Client: The target is ferrous iron transport protein A from a Flavobacteriaceae bacterium, and the binder is a nanobody. Residue numbers run straight along each chain.
Target sequence: MKKLSQLKVGERATIASFEEDAVPVKLLELGCLPGNQIVLHSIAPLKDPICVELEGSQIAIRRETAVRIFVETV
Starting nanobody, the first reference: QVQLVESGGGSVQAGGSLRLSCVASGDTSGIYALGWFRQAPGKEREGVAALILGSGSTYYADSVKGRFTVSLDNAKNTVYLQMNSLKPEDTALYYCAALAPIPVPSGTRRLGDYWGQGTQVTVSA

Structure prediction before any mutation:
Amino acid sequence: MKKLSQLKVGERATIASFEEDAVPVKLLELGCLPGNQIVLHSIAPLKDPICVELEGSQIAIRRETAVRIFVETV
Amino acid sequence: QVQLVESGGGSVQAGGSLRLSCVASGDTSGIYALGWFRQAPGKEREGVAALILGSGSTYYADSVKGRFTVSLDNAKNTVYLQMNSLKPEDTALYYCAALAPIPVPSGTRRLGDYWGQGTQVTVSA
Repeated sequence: MKKLSQLKVGERATIASFEEDAVPVKLLELGCLPGNQIVLHSIAPLKDPICVELEGSQIAIRRETAVRIFVETV
Repeated sequence: QVQLVESGGGSVQAGGSLRLSCVASGDTSGIYALGWFRQAPGKEREGVAALILGSGSTYYADSVKGRFTVSLDNAKNTVYLQMNSLKPEDTALYYCAALAPIPVPSGTRRLGDYWGQGTQVTVSA
């Protein structure tokens, strides 16, 4: 079990859980839900935000959010 | 705390339709989202559709958009998945899932999934 913030570029994981207030509704609508697969695509120069691939879309996630999302790697 | 029971699976020819049902029971007042996942043999489980409670917003996987519809009957605590224009690649075990508070040892409350047992959908060419 890792935090989303701990993935390396190219690493694939499944969302397991997140802190109750961590994920805004807009991210839920894009498929940021436990059970869905997420891939770390890139990290901005200052390490915030991170860019992930989620259901074929690239989405920027703030580091303060990514530390509150828990994932499982294969 | 949340129990989920799926029904409505079966066999159908390509182009056909099925409607899956999932009845939620237990502590349903804490549910943030209800939805459907599927897993085909030898593949990873994938999200299919979900309904976010409160906002009424929906999520659909790209592979099912325009063909599948998720809906909720609040009075029956039942979420449905209407599956139209079915294709052989839709063959999978379909799971109902609820996003709700999960037990954690300490710290901030977490949301995670509660799962049903699954219902088989088979689509023949």

Consultant: Every structure here, and every gain, loss or tie in binding, is a computed estimate and not a laboratory measurement.

Client: In the computational model, does Y59F/T108N/R110I tighten or loosen the complex with the target? The first position is in CDR2, the other two in CDR3.

Consultant: It loosens the predicted complex, by a wide margin, so the reference stays as it was. In the reference, Tyr59 packs on the target's Leu30, Gly31, Leu33 and Glu55 and hydrogen-bonds to Glu55. Thr108 lies on Glu19, and Arg110 on Phe18 and Phe70. None of the new side chains can be placed reliably. Phenylalanine has no hydroxyl to hydrogen-bond with Glu55, which may contribute, but three changes came together and the blame can't be divided.

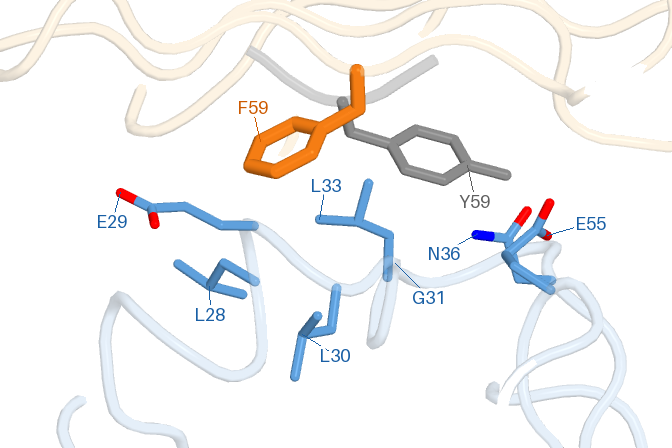
Y59F near the target's Leu30, Gly31, Leu33 and Glu55, with the old side chain in gray, the new one in orange and target residues in blue. The close-ups each come from a single predicted structure, whose polar contacts are dashed; a bond that most other predictions lack is treated as absent in the text.

Client: Say we engineered Y32K/S55D/D113F into the binder, touching CDR1, CDR2 and CDR3 in turn. Gain, loss, or no real change in predicted binding?

Consultant: A predicted loss, so the reference is kept. Tyr32 hydrogen-bonds to and packs on the target's Glu20; Lys32 replaces that with a salt bridge to the same residue. Phe113 still covers Pro34, as Asp113 did, and adds Leu33. The likelier trouble is position 55, where serine only grazes Val25: Asp55 brings a negative charge close to the target's Glu29, and like charges repel. That is an inference, since the three replacements were not separated.

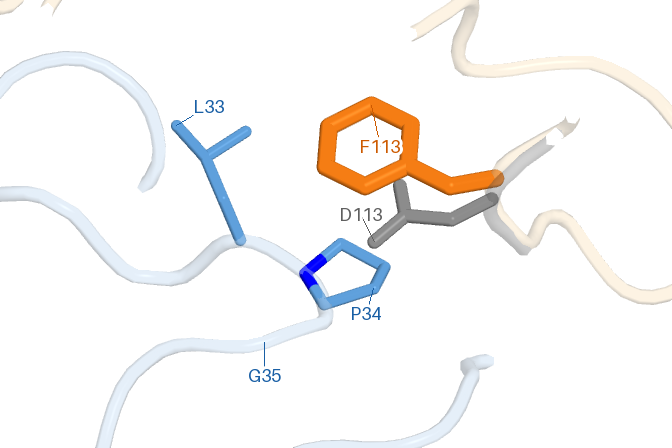
D113F beside the target's Leu33, Pro34 and Gly35.

Client: Please excuse the basic question, but what does G107P/R110L, both in CDR3, do to predicted affinity for the target?

Consultant: It is predicted to reduce it, and the reference does not move. Gly107 has no lasting contact with the target, while Arg110 packs on Phe18 and Phe70. Neither new side chain has a dependable position in the model. One possible reason is that proline restricts a loop much more than glycine does, which could disturb its neighbors, but the loss of arginine may matter as much.

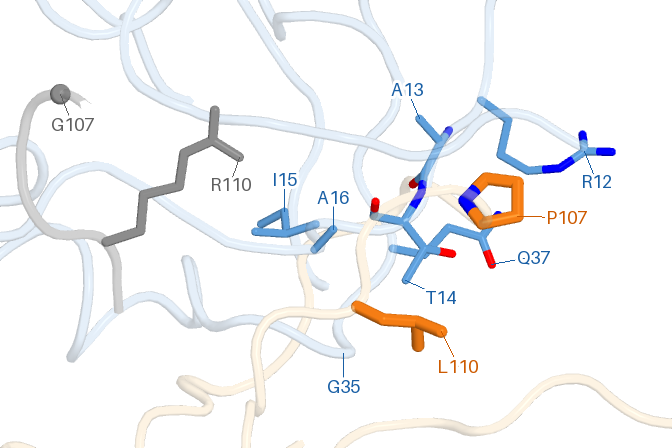
R110L and G107P, laid onto the earlier design's pose, with target residues including Ala16, Gly35 and Gln37.

Client: Is the Y59R/R109Q/G112T variant worth synthesizing if my goal is a binder predicted to hold the target more tightly? That is one CDR2 position and two in CDR3.

Consultant: No, it is predicted to bind much worse, and the reference stands. Tyr59 has its packing and its hydrogen bond to Glu55 to lose. Arg109 pairs with Glu20 through a backbone-to-backbone hydrogen bond and also packs on it, while Gly112 only skims Ala16, Ser17 and Pro34. The model can't settle any of the replacements. Glutamine gives up arginine's positive charge beside an acidic residue, a plausible but unisolated cause.

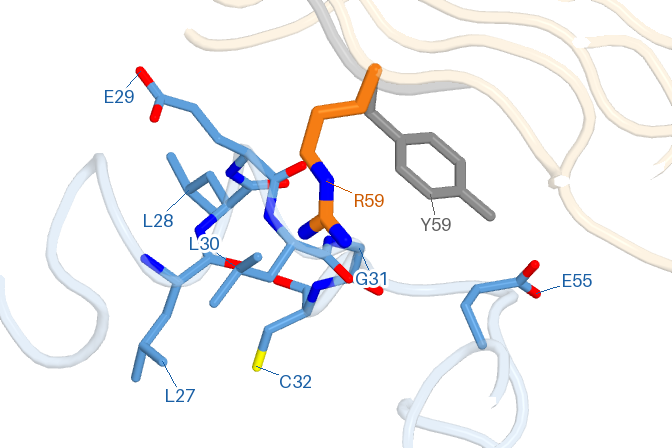
Y59R, laid onto the earlier design's pose, near the target's Leu30, Gly31 and Glu55.

Client: After R110L/L111Y, two neighbors in CDR3, is the binder predicted to hold the target more or less avidly?

Consultant: Much less avidly, the model suggests, so the reference is unchanged. Arg110 packs on Phe18 and Phe70. Leu111 packs on Phe18 and Glu20, and its backbone hydrogen-bonds with that of Phe18. The variant's side chains have no trustworthy placement. Tyrosine is much bulkier than leucine and may not fit the same space, though the pair can't be untangled.

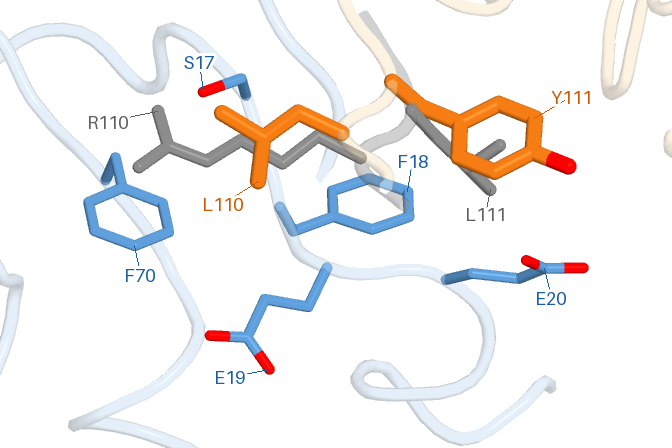
L111Y and R110L beside the target's Phe18, Glu20 and Phe70.

Client: Could Y59I/L111D, one change in CDR2 and one in CDR3, boost the predicted avidity of the binder for the target?

Consultant: No, a severe loss is predicted, and the reference carries on. Tyr59 offers both packing around Leu30 and a hydrogen bond to Glu55; isoleucine can't make that bond with its side chain. Leu111 is a nonpolar residue against Phe18 and Glu20, and aspartate puts a negative charge there, next to an acid. That looks unfavorable, but the new contacts are unresolved and the two effects are mixed.

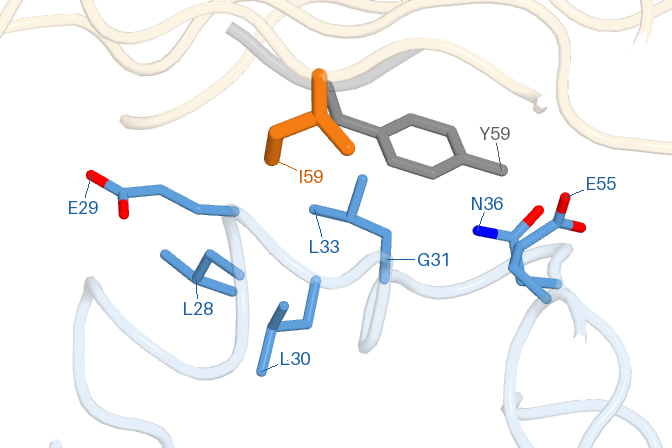
Y59I, laid onto the earlier design's pose, near the target's Leu30, Leu33 and Glu55.

Client: In the computational model, does L99V, a single replacement in CDR3, tighten or loosen the complex?

Consultant: It loosens it greatly, by prediction, so the reference remains. Leu99 packs on the target's Phe18 and Pro34. Valine is also nonpolar but smaller, so in this setting it may fill that contact less well. The model finds no dependable position for Val99, so the explanation is tentative even though the replacement was made alone.

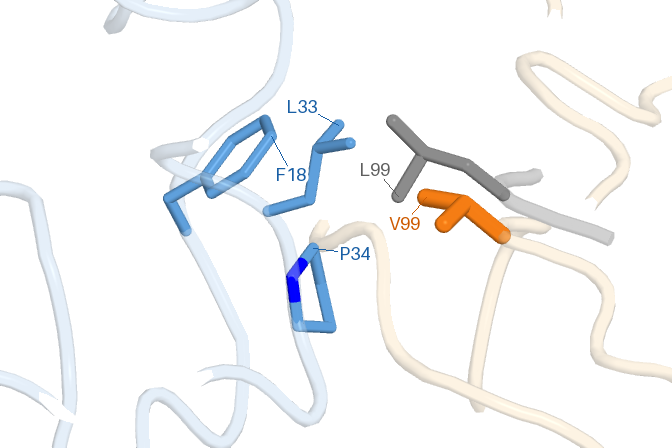
L99V beside the target's Phe18, Leu33 and Pro34.

Client: Say we engineered S57A/R109I/G112D into the binder, with one position in CDR2 and two in CDR3. Gain, loss, or no real change in predicted binding?

Consultant: A large predicted loss; the reference is retained. Ser57 hydrogen-bonds to and packs on Glu29, Arg109 sits against Glu20, and Gly112 comes only lightly near Ala16, Ser17 and Pro34. Where the three new side chains go is unclear. Isoleucine removes a positive charge facing Glu20, which could well hurt, but the other two changes may share the responsibility.

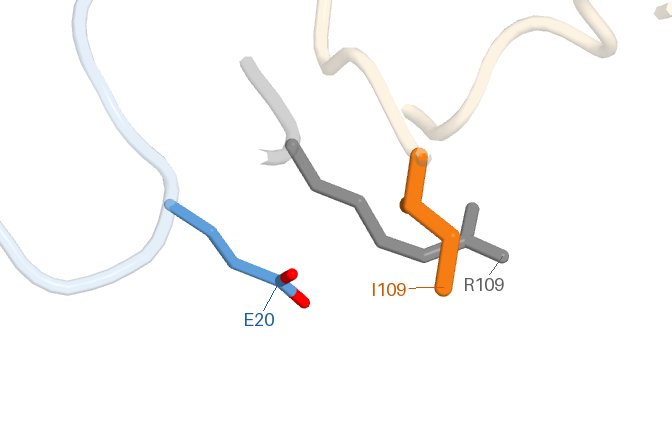
R109I, laid onto the earlier design's pose, with the target's Glu20.

Client: What does Y32F/R110K do to predicted affinity for the target? Position 32 is in CDR1 and 110 in CDR3.

Consultant: It is expected to reduce it sharply, so we keep the reference. Tyr32 hydrogen-bonds to Glu20, and phenylalanine lacks the hydroxyl to do so. Lysine keeps the positive charge of Arg110, which packs on Phe18 and Phe70, but has a different shape. The model gives no firm contacts for either newcomer, so the lost hydroxyl is only a candidate reason.

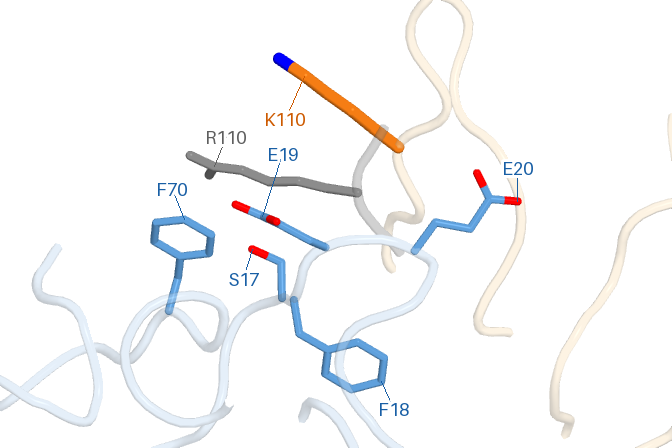
R110K, laid onto the earlier design's pose, near the target's Phe18, Glu19 and Phe70.

Client: Is the P105D/D113L variant, with both changes in CDR3, worth synthesizing if I want a stronger binder by prediction?

Consultant: Yes, likely worth it: the predicted gain is large, and this variant becomes the reference. Position 105 has no steady target contact before or after. Leu113 packs on Pro34 just as Asp113 did, but it is nonpolar, which may suit a proline better than a charged side chain does. Elsewhere, Ser55 now packs on Val25 and Arg110 hydrogen-bonds to Ser17, while Tyr32 gives up its contacts with Glu20. The two replacements share the credit.

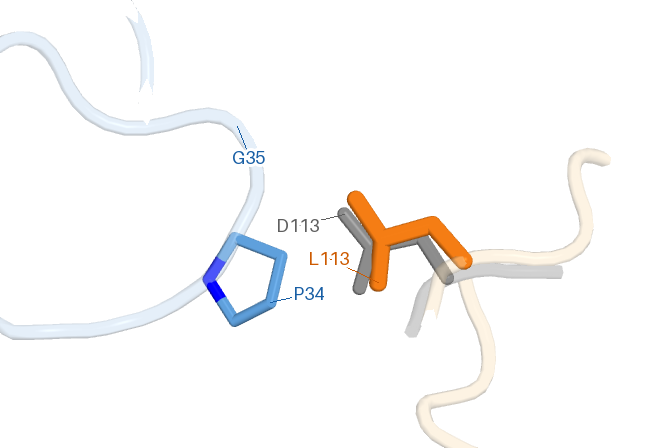
D113L beside the target's Pro34 and Gly35.

Client: Starting from that new reference, is the binder predicted to hold the target more or less avidly after Y32K/S57G/L99V? That covers CDR1, CDR2 and CDR3.

Consultant: More avidly, the model suggests, by a plain margin, and this variant becomes the reference. The contacts don't explain why. Tyr32 was packing on Leu28, which Lys32 only brushes. Gly57 drops the serine's hydrogen bond to Glu29, and Ser55 no longer packs on Val25. Val99 keeps the packing on Pro34 that Leu99 had. L99V looked poor alone in the starting design, so its effect appears to depend on its surroundings, and no single replacement here earns the credit.

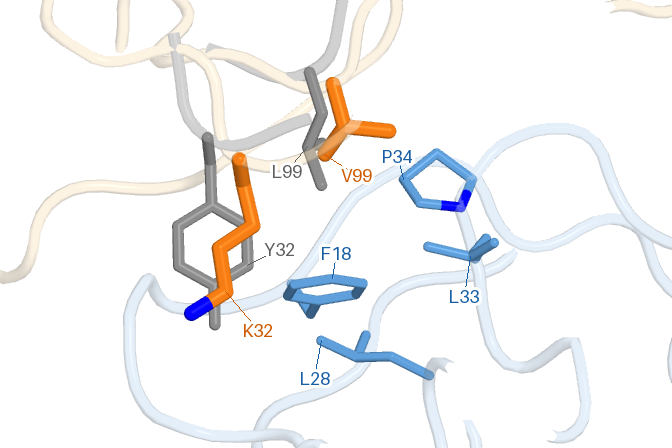
L99V and Y32K with the target's Phe18, Leu28, Leu33 and Pro34.

Client: Could L113H, alone in CDR3, boost the predicted avidity of this updated binder?

Consultant: No, a heavy loss is predicted, so the reference holds. His113 still packs on the target's Pro34, as Leu113 does, and no other contact is seen to change. The listed contacts therefore don't account for the drop. Histidine is more polar than leucine, but blaming polarity alone would be a guess.

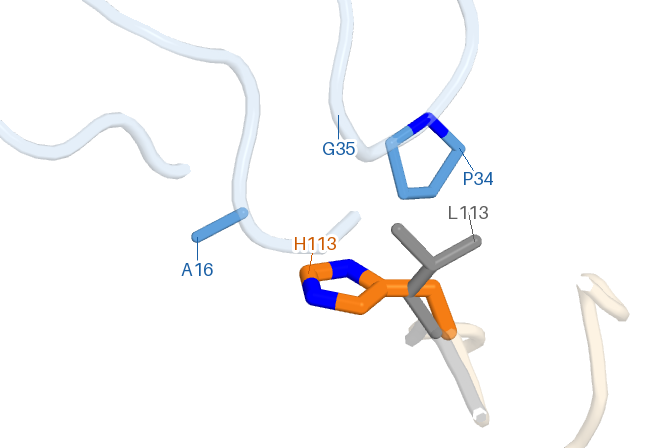
L113H beside the target's Ala16, Pro34 and Gly35.

Client: In the model, does I52L/R109P/G112K tighten or loosen the complex? Position 52 is in CDR2, the others in CDR3.

Consultant: It loosens it markedly, by prediction, and the reference stays put. Leu52 packs on Leu28 as Ile52 did, and Lys112 makes the same faint contacts as Gly112. The clear change is at 109: arginine packs on Glu20 and forms a salt bridge with it, while proline keeps only the backbone hydrogen bond. Lys32 picks up a salt bridge to Glu20, apparently without making up the difference. Losing arginine's charge is the likeliest reason, though it was not tested alone.

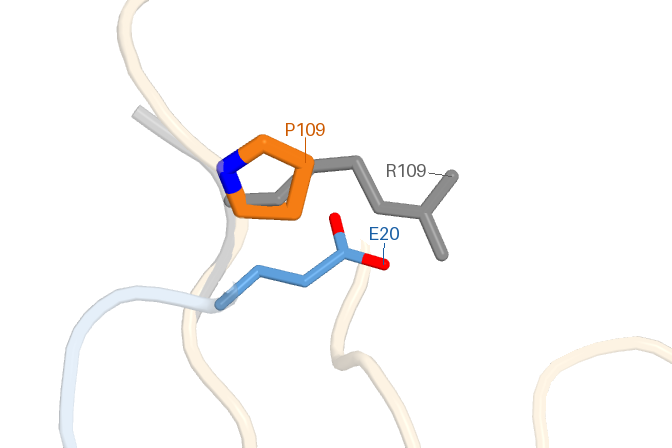
R109P with the target's Glu20.

Client: Say we engineered L113N, a lone CDR3 change, into the binder. Gain, loss, or no real change in predicted binding?

Consultant: A predicted gain of plain size, and this variant is now the reference. Leu113 only packs on Pro34. Asn113 keeps that packing, and its side chain also hydrogen-bonds to the backbone of Pro34. That added polar contact is the probable reason, and here the replacement stands alone. Lys32 also settles onto Leu28.

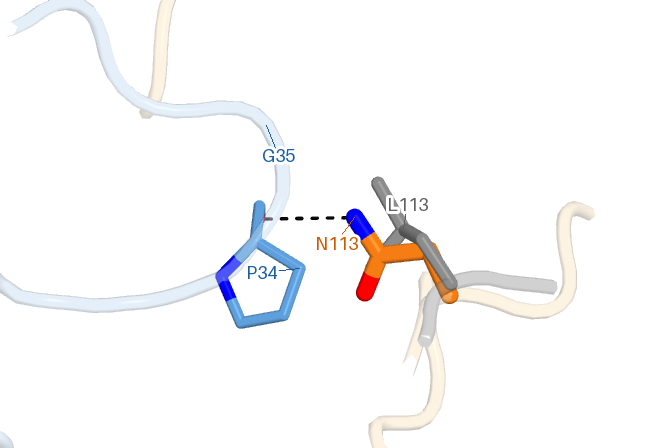
L113N beside the target's Pro34 and Gly35.

Client: What does I52V, in CDR2, do to predicted affinity for the target?

Consultant: It is predicted to leave it about where it was, so the reference is not replaced. Ile52 packs on Leu28 and Leu33; Val52 keeps Leu28 and exchanges Leu33 for Glu29. Both side chains are branched and nonpolar, and valine is only slightly smaller, which probably explains the tie.

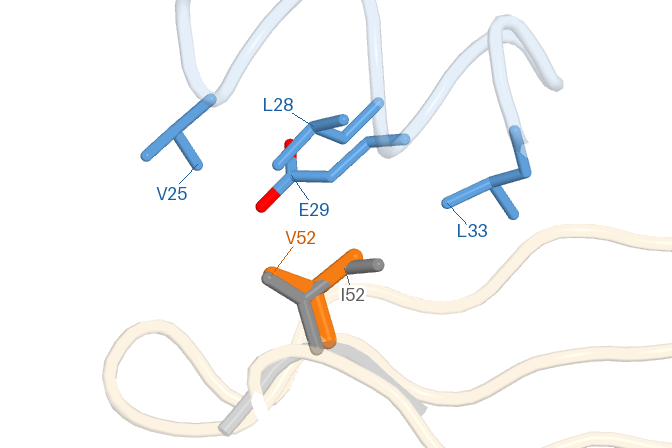
I52V with the target's Val25, Leu28, Glu29 and Leu33.

Client: Is the V99Y variant, changed only in CDR3, worth synthesizing if I am after a better predicted affinity?

Consultant: No, it is predicted to bind far worse, and the reference is kept. Tyr99 actually touches more of the target than Val99, reaching Phe18 and Leu28 as well as Pro34, and Ile52 gains Glu29. But Lys32 loses its packing on Leu28, and Leu111 its packing on Phe18. The large ring may be crowding its neighbors out of good positions.

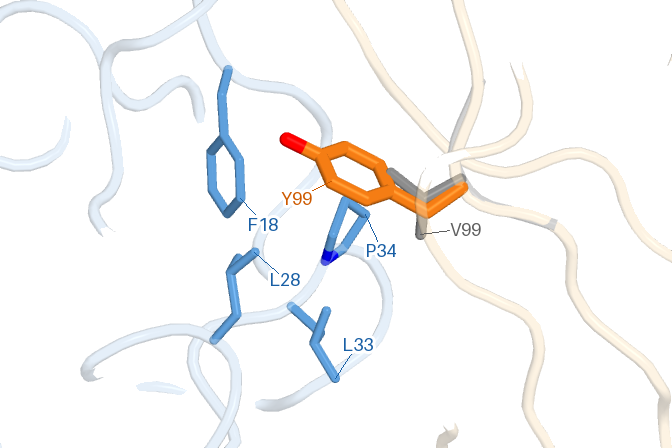
V99Y beside the target's Phe18, Leu28, Leu33 and Pro34.

Client: After G57K, in CDR2, is the binder predicted to hold the target more or less avidly?

Consultant: Less avidly, according to the model, so the reference survives. Gly57 hardly meets Glu29, whereas Lys57 packs on it, and so does Ile52. Opposite charges might suggest a benefit, but the model shows no salt bridge. Meanwhile Lys32 lets go of Leu28, and Tyr59 of Leu30. The bulkier side chain seems to cost more nonpolar contact than it earns.

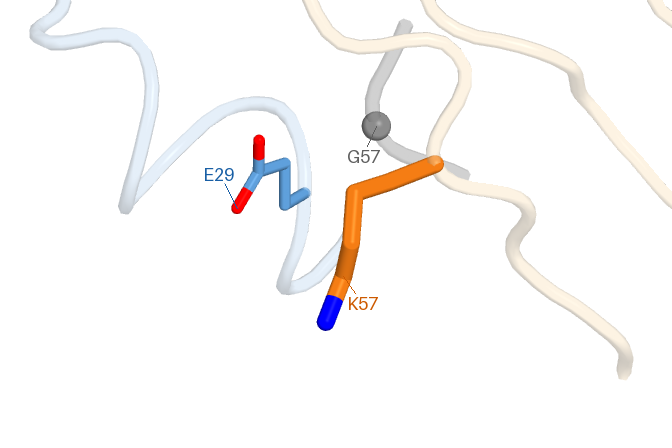
G57K with the target's Glu29.

Client: Could Y59F/R109H/G112Y, with one change in CDR2 and two in CDR3, boost the predicted avidity of the binder?

Consultant: No, a steep drop is predicted, and the reference stays. Phe59 still packs around Leu30, Gly31 and Glu55, and adds Glu29, but the hydrogen bond to Glu55 is gone. His109 just grazes Glu19 and Glu20, losing arginine's salt bridge and backbone hydrogen bond. Tyr112 finds no stable partner, and Lys32 leaves Leu28. The lost polar contacts with the two acids probably matter, in shares that can't be told apart.

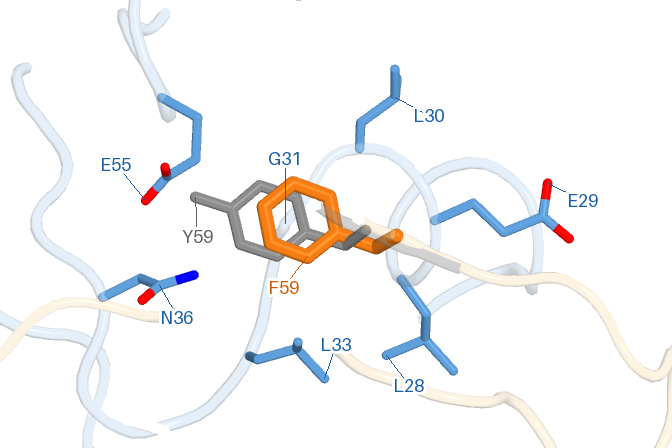
Y59F near the target's Glu29, Leu30, Gly31 and Glu55.

Client: Does V99M, a single CDR3 replacement, tighten or loosen the modelled complex?

Consultant: Neither; predicted binding is about the same, and the reference is retained. Met99 packs on Phe18 as well as the Pro34 that Val99 covers. Phe37 and the backbone of Gly47 gain contacts with Asn36, and Ile52 gains Glu29 but loses Leu33, while Lys32 loses Leu28. These gains and losses may roughly cancel. Methionine is nonpolar like valine, which fits the tie.

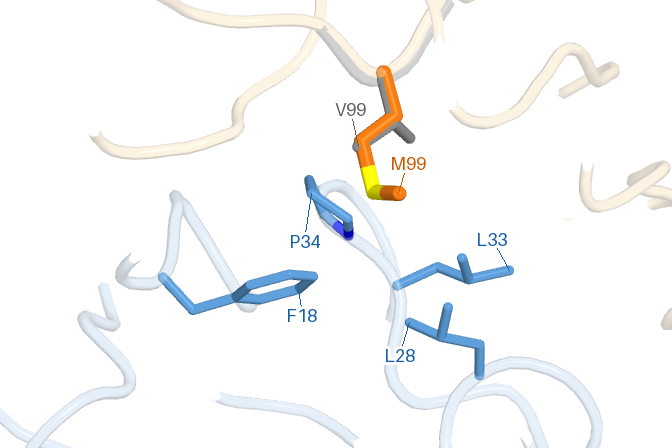
V99M beside the target's Phe18, Leu28, Leu33 and Pro34.

Client: So which design finishes as the best, and what does this target want from a binder?

Consultant: The best is the reference that L113N produced. It carries Y32K, S57G, L99V, P105D and D113N relative to the start, and is predicted to bind far better.
Final design: QVQLVESGGGSVQAGGSLRLSCVASGDTSGIKALGWFRQAPGKEREGVAALILGSGGTYYADSVKGRFTVSLDNAKNTVYLQMNSLKPEDTALYYCAAVAPIPVDSGTRRLGNYWGQGTQVTVSA

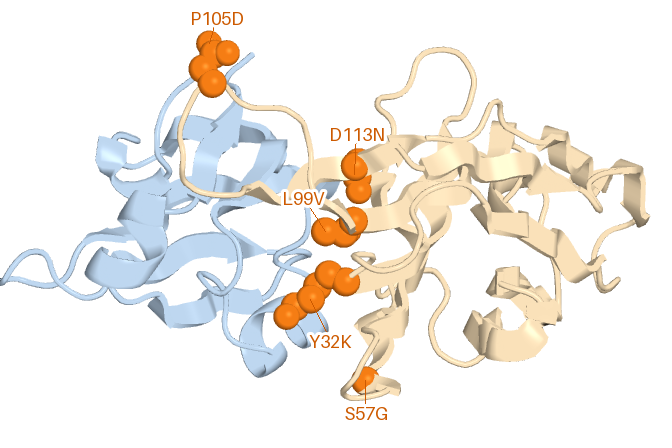
The whole final complex, with the target in pale blue, the binder in pale orange and the side chains that differ from the start as orange spheres.

Consultant: The predictions favor a binder that answers a surface mixing acids with nonpolar patches. Facing Glu20, position 109 appears to need arginine: glutamine, isoleucine, proline and histidine all appear in much poorer variants, though always in company. Position 59 favors tyrosine, which packs near Leu30 and hydrogen-bonds to Glu55; phenylalanine, arginine and isoleucine never appear in an improved variant, again never alone. The same caution applies to Arg110 and Leu111, which lie against Phe18, and to Gly112, where every larger residue came with a predicted loss.

The single replacements teach more firmly. At 113, against Pro34, asparagine is favored over leucine, and leucine strongly over histidine. At 99, valine and methionine are level and tyrosine is far worse, so a modest nonpolar side chain suits the final setting. At 52, near Leu28, isoleucine and valine are interchangeable. At 57, glycine is favored over lysine.

What the predictions say to avoid, then, is an aromatic ring at 99, a lysine at 57, the loss of arginine at 109, and probably new negative charge near Glu20 or Glu29. Extra contacts alone are a poor guide: the tyrosine at 99 gained several and was still predicted to bind far worse.